Editing a minibinder against a RES domain-containing protein

The starting design was a 66-residue minibinder that sat with its beta strands against helices and loops of the target, a RES domain-containing protein from Betaproteobacteria (possibly just one domain of it). All structures and binding effects here were inferred by computation, not observed.

Target sequence: MILKPLQDIIAYRMHQPKWAVAPTSGAGAAKAGGRANRVGTPALYLALEVATAVAEYQQLSPLLPPGTLVSYRVTAAPVVDFTAGFRGDHWSPLWESFFCDWRRDWFNKRIEPPSWVLGDEVIAAGAKGILFSSTQAAGGTNLVLFVDQLDNTDRLEVIDPAGALPRDQASWGESPA

Starting binder: MKVKFIGVDKEMSEEELEKLQELAKELAEKFKNTDKVEVVEAEIGDYYVFFSSRPGVLRVFVKRKK

The binder's Tyr48, Phe50 and Phe61 covered a nonpolar patch formed by the target's Pro93, Leu94 and Pro114, while its Val37 and Val39 leaned on the helix carrying Asp120. Salt bridges ringed these contacts: binder Lys4 and Arg59 to target Glu112, binder Arg54 to target Asp120, and binder Lys63 to target Glu96.

With G7Q, F50Y and F61V, predicted binding came out stronger than for the starting design. On the third strand, Tyr50 gave up Phe50's contact with the target's Pro93 but stayed against Leu94 and hydrogen-bonded to its backbone, something phenylalanine's ring cannot do. On the fourth strand, the smaller Val61 traded the target's Leu94 and Pro114 for Val117, which the binder's Ser52 now touched too. Loop position 7 made no lasting contact either way. A closer fit is plausible, though no edit can be credited separately. This became the running best.

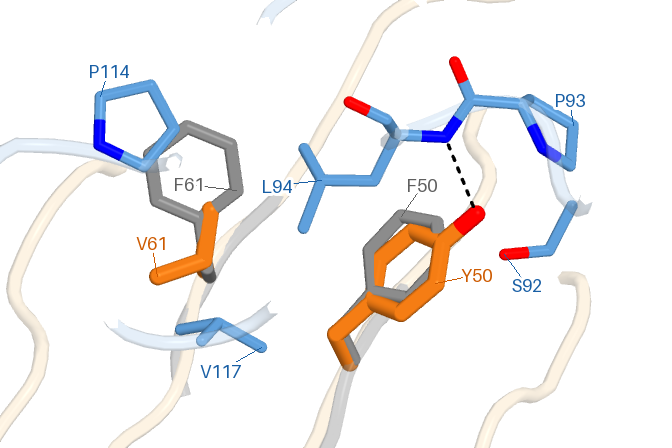
F50Y and F61V near target Pro93, Leu94, Pro114 and Val117, with old side chains gray, new ones orange and target residues blue. Only one of the repeated predictions is pictured each time, with dashes for its possible hydrogen bonds; a bond that most other predictions lack is treated as absent in the text.

Predicted binding by the S52N, K66Y variant trailed far behind that of the running best. No reliable pose emerged, so the new contacts are unknown. Ser52 had nestled against the target's Val117 and hydrogen-bonded to Asp120, where asparagine may have been too large. The binder's Lys66 had paired with target Glu96, a salt bridge tyrosine cannot form.

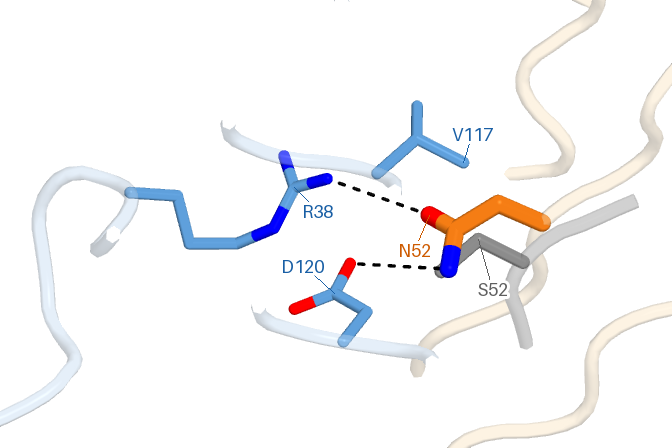
S52N with target Arg38, Val117 and Asp120.

Following I6E and K63W, the binder was expected to hold the target much less tightly. The model could not place it with confidence. Loop residue Ile6 had rested on the target's Glu112, so glutamate may have brought repulsion. On the fourth strand, Lys63 had lain along the target's Pro93 and Leu94 while pairing with Glu96, and tryptophan offered bulk without the charge.

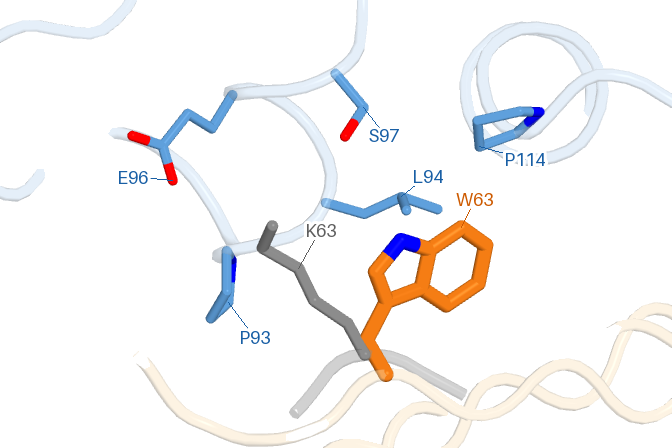
K63W with target Pro93, Leu94 and Glu96.

The modelled interaction between the target and the K4M, Y50H variant suffered badly, and its pose was uncertain. Methionine could not keep the first strand's salt bridge to target Glu112. Histidine, shorter than tyrosine, may have failed to reach the backbone of target Leu94.

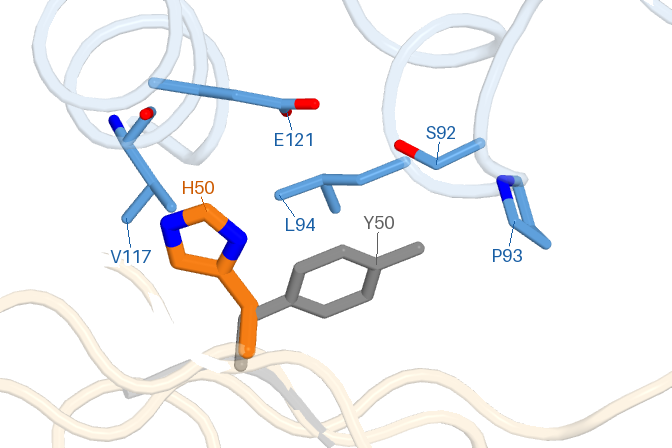
Y50H, overlaid on the earlier design's pose, with target Pro93, Leu94 and Val117.

R54K with V61M amounted to a predicted downgrade. Like the arginine before it, Lys54 bonded to the target's Thr41 and Asp120 and sat near the like-charged Arg38. Met61 added contacts with the target's Leu94 and Pro114, while the binder's Ser52 lost touch with Val117. The longer methionine may have disturbed the fit, but these contacts do not clearly explain the decline.

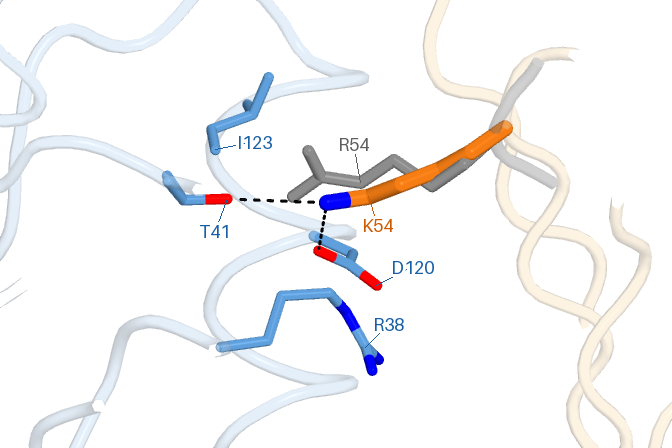
R54K with target Arg38, Thr41 and Asp120.

With I6E, E41V and S52A, computed binding came out far weaker than for the running best. Glu6 hydrogen-bonded to the backbone of target Glu112 but brought like charges together. Ala52 kept only its contact with target Val117, and the binder's Arg54 left Thr41 and Asp120 for Glu112. On the second strand, Val41 lost a faint contact with the target's Ser92 and Pro93. Letting go of Asp120 probably hurt, despite new contacts from the binder's Tyr50.

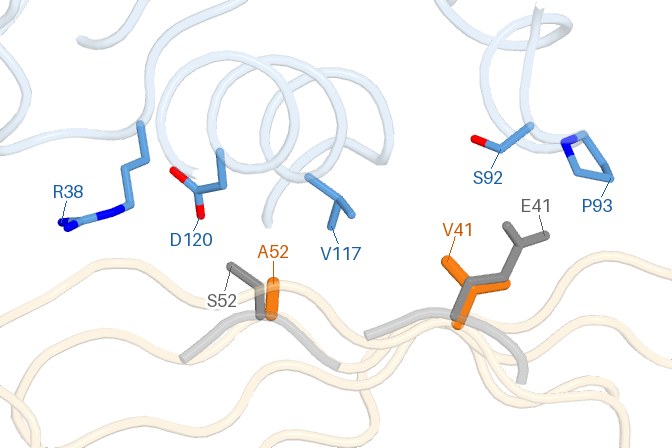
S52A and E41V with target Ser92, Pro93, Val117 and Asp120.

Predicted binding by the E38I, S52R, K66V variant fell well short of the running best, with no dependable pose. The binder's Glu38 had only grazed target Ala124, and valine at 66 removed the charge facing target Glu96. Arginine might seem a good partner for target Asp120, but it probably needed more room than Ser52's site offered.

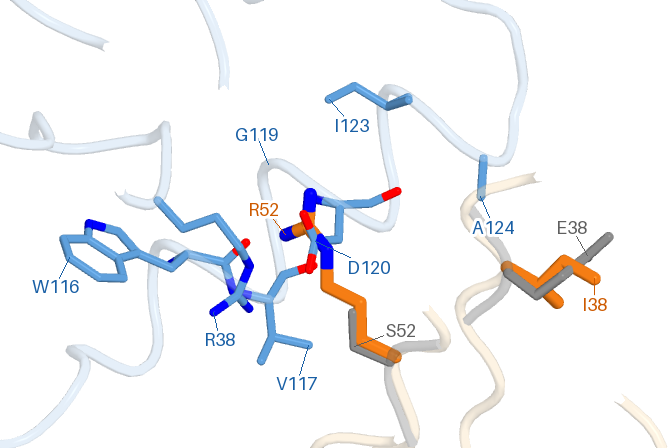
S52R and E38I, overlaid on the earlier design's pose, with target Val117, Asp120 and Ala124.

Following I6L, Q21R and S52A, the binder was expected to bind less tightly. Leu6 rested on target Glu112 as isoleucine had, and helix position 21 stayed clear of the target. Ala52 still touched the target's Val117 and Asp120 but had no hydroxyl to bond with the aspartate, the likeliest cause of the loss.

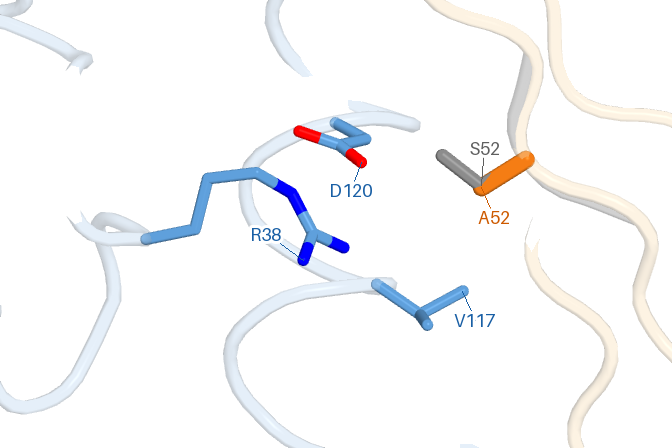
S52A with target Arg38, Val117 and Asp120.

The modelled interaction between the target and the K66Q variant was essentially unaffected. The binder's last residue lost its salt bridge to target Glu96, suggesting that this pairing was worth little, perhaps because Lys63 already served that glutamate. The running best kept Lys66.

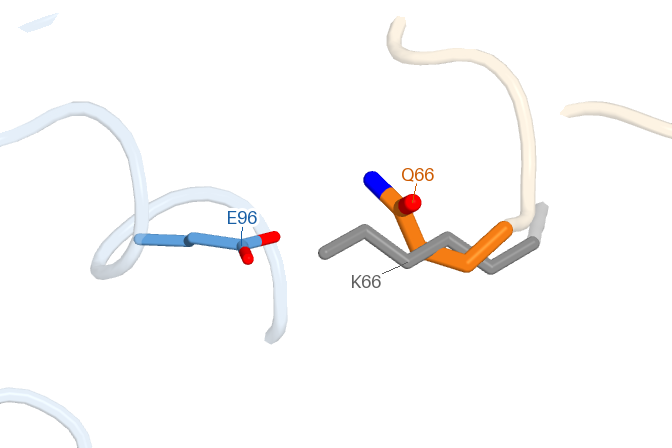
K66Q with target Glu96.

R54K with R59K was a downgrade to predicted binding. The lysines kept the salt bridges to the target's Asp120 and Glu112, respectively, but position 54 lost its hydrogen bond to Thr41 and position 59 no longer leaned on Arg38. The binder's Lys4 also lost its salt bridge, although Gln7 reached the backbone of target Glu112. Preserving charge apparently did not preserve the fit.

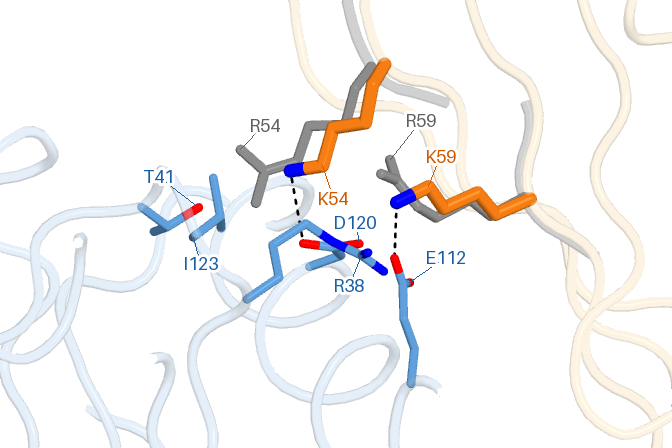
R54K and R59K with target Arg38, Thr41, Glu112 and Asp120.

With Q21R and R54N, predicted binding came out stronger than for the running best. Position 21 again made no lasting contact. On the third strand, Asn54 gave up the salt bridge and the bond to target Thr41, but hydrogen-bonded to Asp120 without putting a positive charge beside the target's Arg38. That relief plausibly explains the gain, though R54N was never tried alone. Both edits were carried forward.

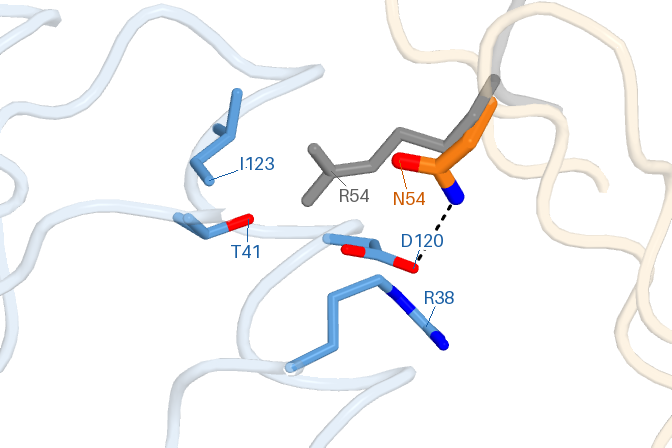
R54N with target Arg38, Thr41 and Asp120.

Predicted binding by the P55G variant surpassed that of the running best. Neither residue at this loop position held any steady contact with the target, but the neighboring Asn54 now settled against target Asp120. Swapping rigid proline for flexible glycine may have let the loop relax. This became the running best.

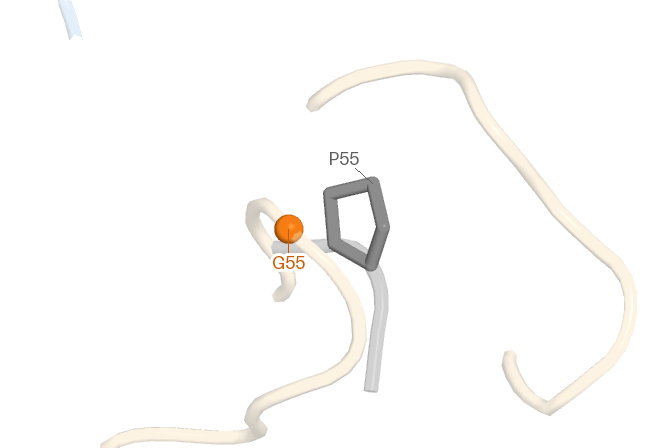
P55G, with no target residue close enough to draw.

Following Y50L, R59E and K63Y, the binder was expected to bind far more weakly, and it found no convincing pose. Leucine lacked the hydroxyl for the backbone of target Leu94, glutamate reversed the charge facing target Glu112, and tyrosine could not form the salt bridge to target Glu96. Any of these could have contributed.

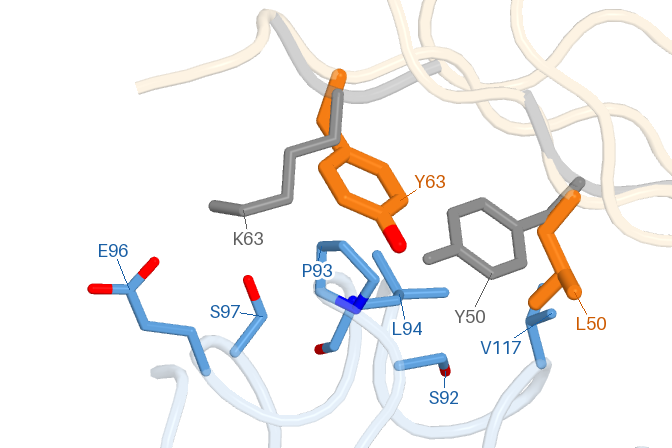
K63Y and Y50L, overlaid on the earlier design's pose, with target Pro93, Leu94 and Glu96.

The modelled interaction between the target and the V39R, K63L variant suffered greatly. On the second strand, Arg39 gained a salt bridge to target Glu121 but lost valine's contact with Asp120. Leu63 kept the target's Pro93 and lost Glu96. The binder's Val37 also slid from Asp120 and Ile123 to Ala124, and its Tyr50 lost the backbone hydrogen bond, suggesting a shift that the new salt bridge could not repay.

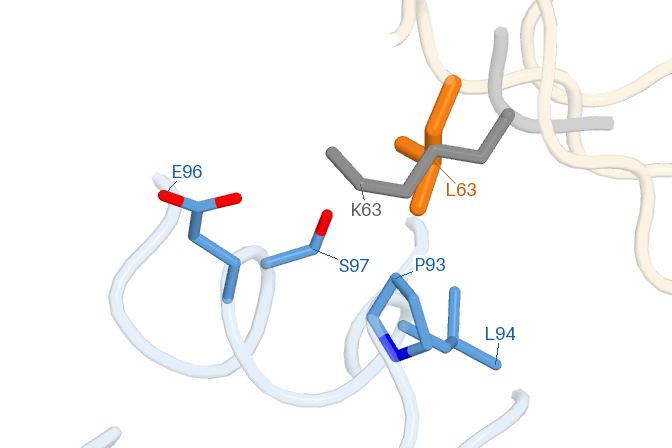
K63L with target Pro93, Leu94 and Glu96.

Y50E, N54F and R59Q made a large predicted downgrade, leaving the pose unresolved. Glutamate put a charge where Tyr50 had covered target Leu94, phenylalanine could not hydrogen-bond to target Asp120, and glutamine could not form a salt bridge with target Glu112.

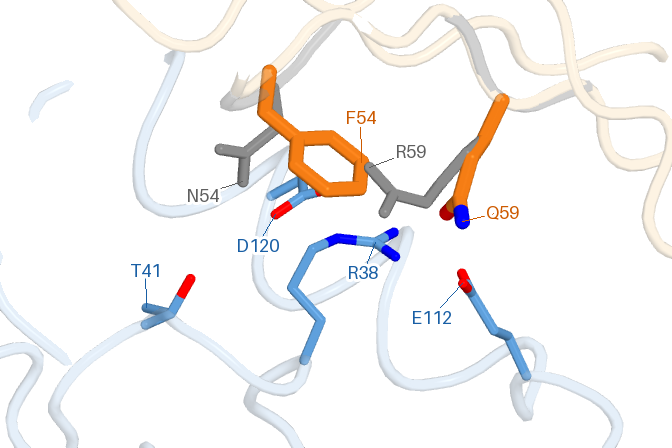
N54F and R59Q, overlaid on the earlier design's pose, with target Arg38, Asp120 and Glu112.

The best design overall was the P55G variant, which also carried G7Q, Q21R, F50Y, R54N and F61V. It had a confidently modelled interface and was predicted to bind far better than the starting design.

Final binder: MKVKFIQVDKEMSEEELEKLRELAKELAEKFKNTDKVEVVEAEIGDYYVYFSSNGGVLRVVVKRKK

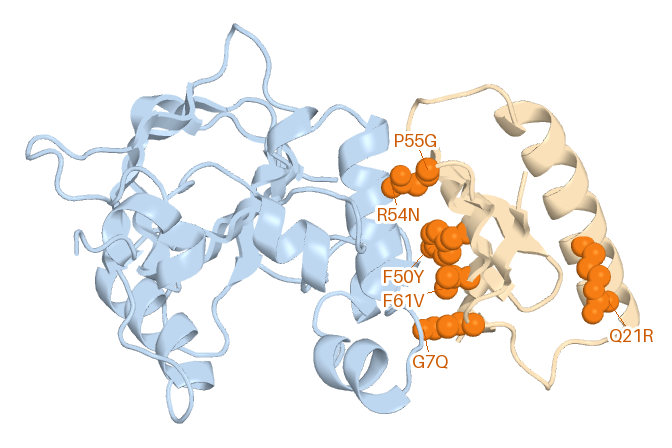
The final complex, with the target pale blue, the binder pale orange and side chains that differ from the start as orange spheres.

For this target, the predictions favored tyrosine at binder position 50 to cover Leu94 and bond to its backbone, and a compact valine at 61 against Val117. The target's Asp120 was best served by small, neutral hydrogen bonders, Ser52 and Asn54, with a flexible Gly55 next door. Around them, the favored design kept nonpolar contacts from Ile6, Val37, Val39 and Tyr48, and positive charges at 4 and 59 for target Glu112 and at 63 for target Glu96. The charge at 66 looked dispensable.

The predictions argued against glutamate at 6, large side chains at 39 or 52, dropping the hydroxyl at 50 or 52, uncharged replacements at 63, and positive charge at 54 beside the target's Arg38. Those edits all came in combinations, so their individual effects remain inferences.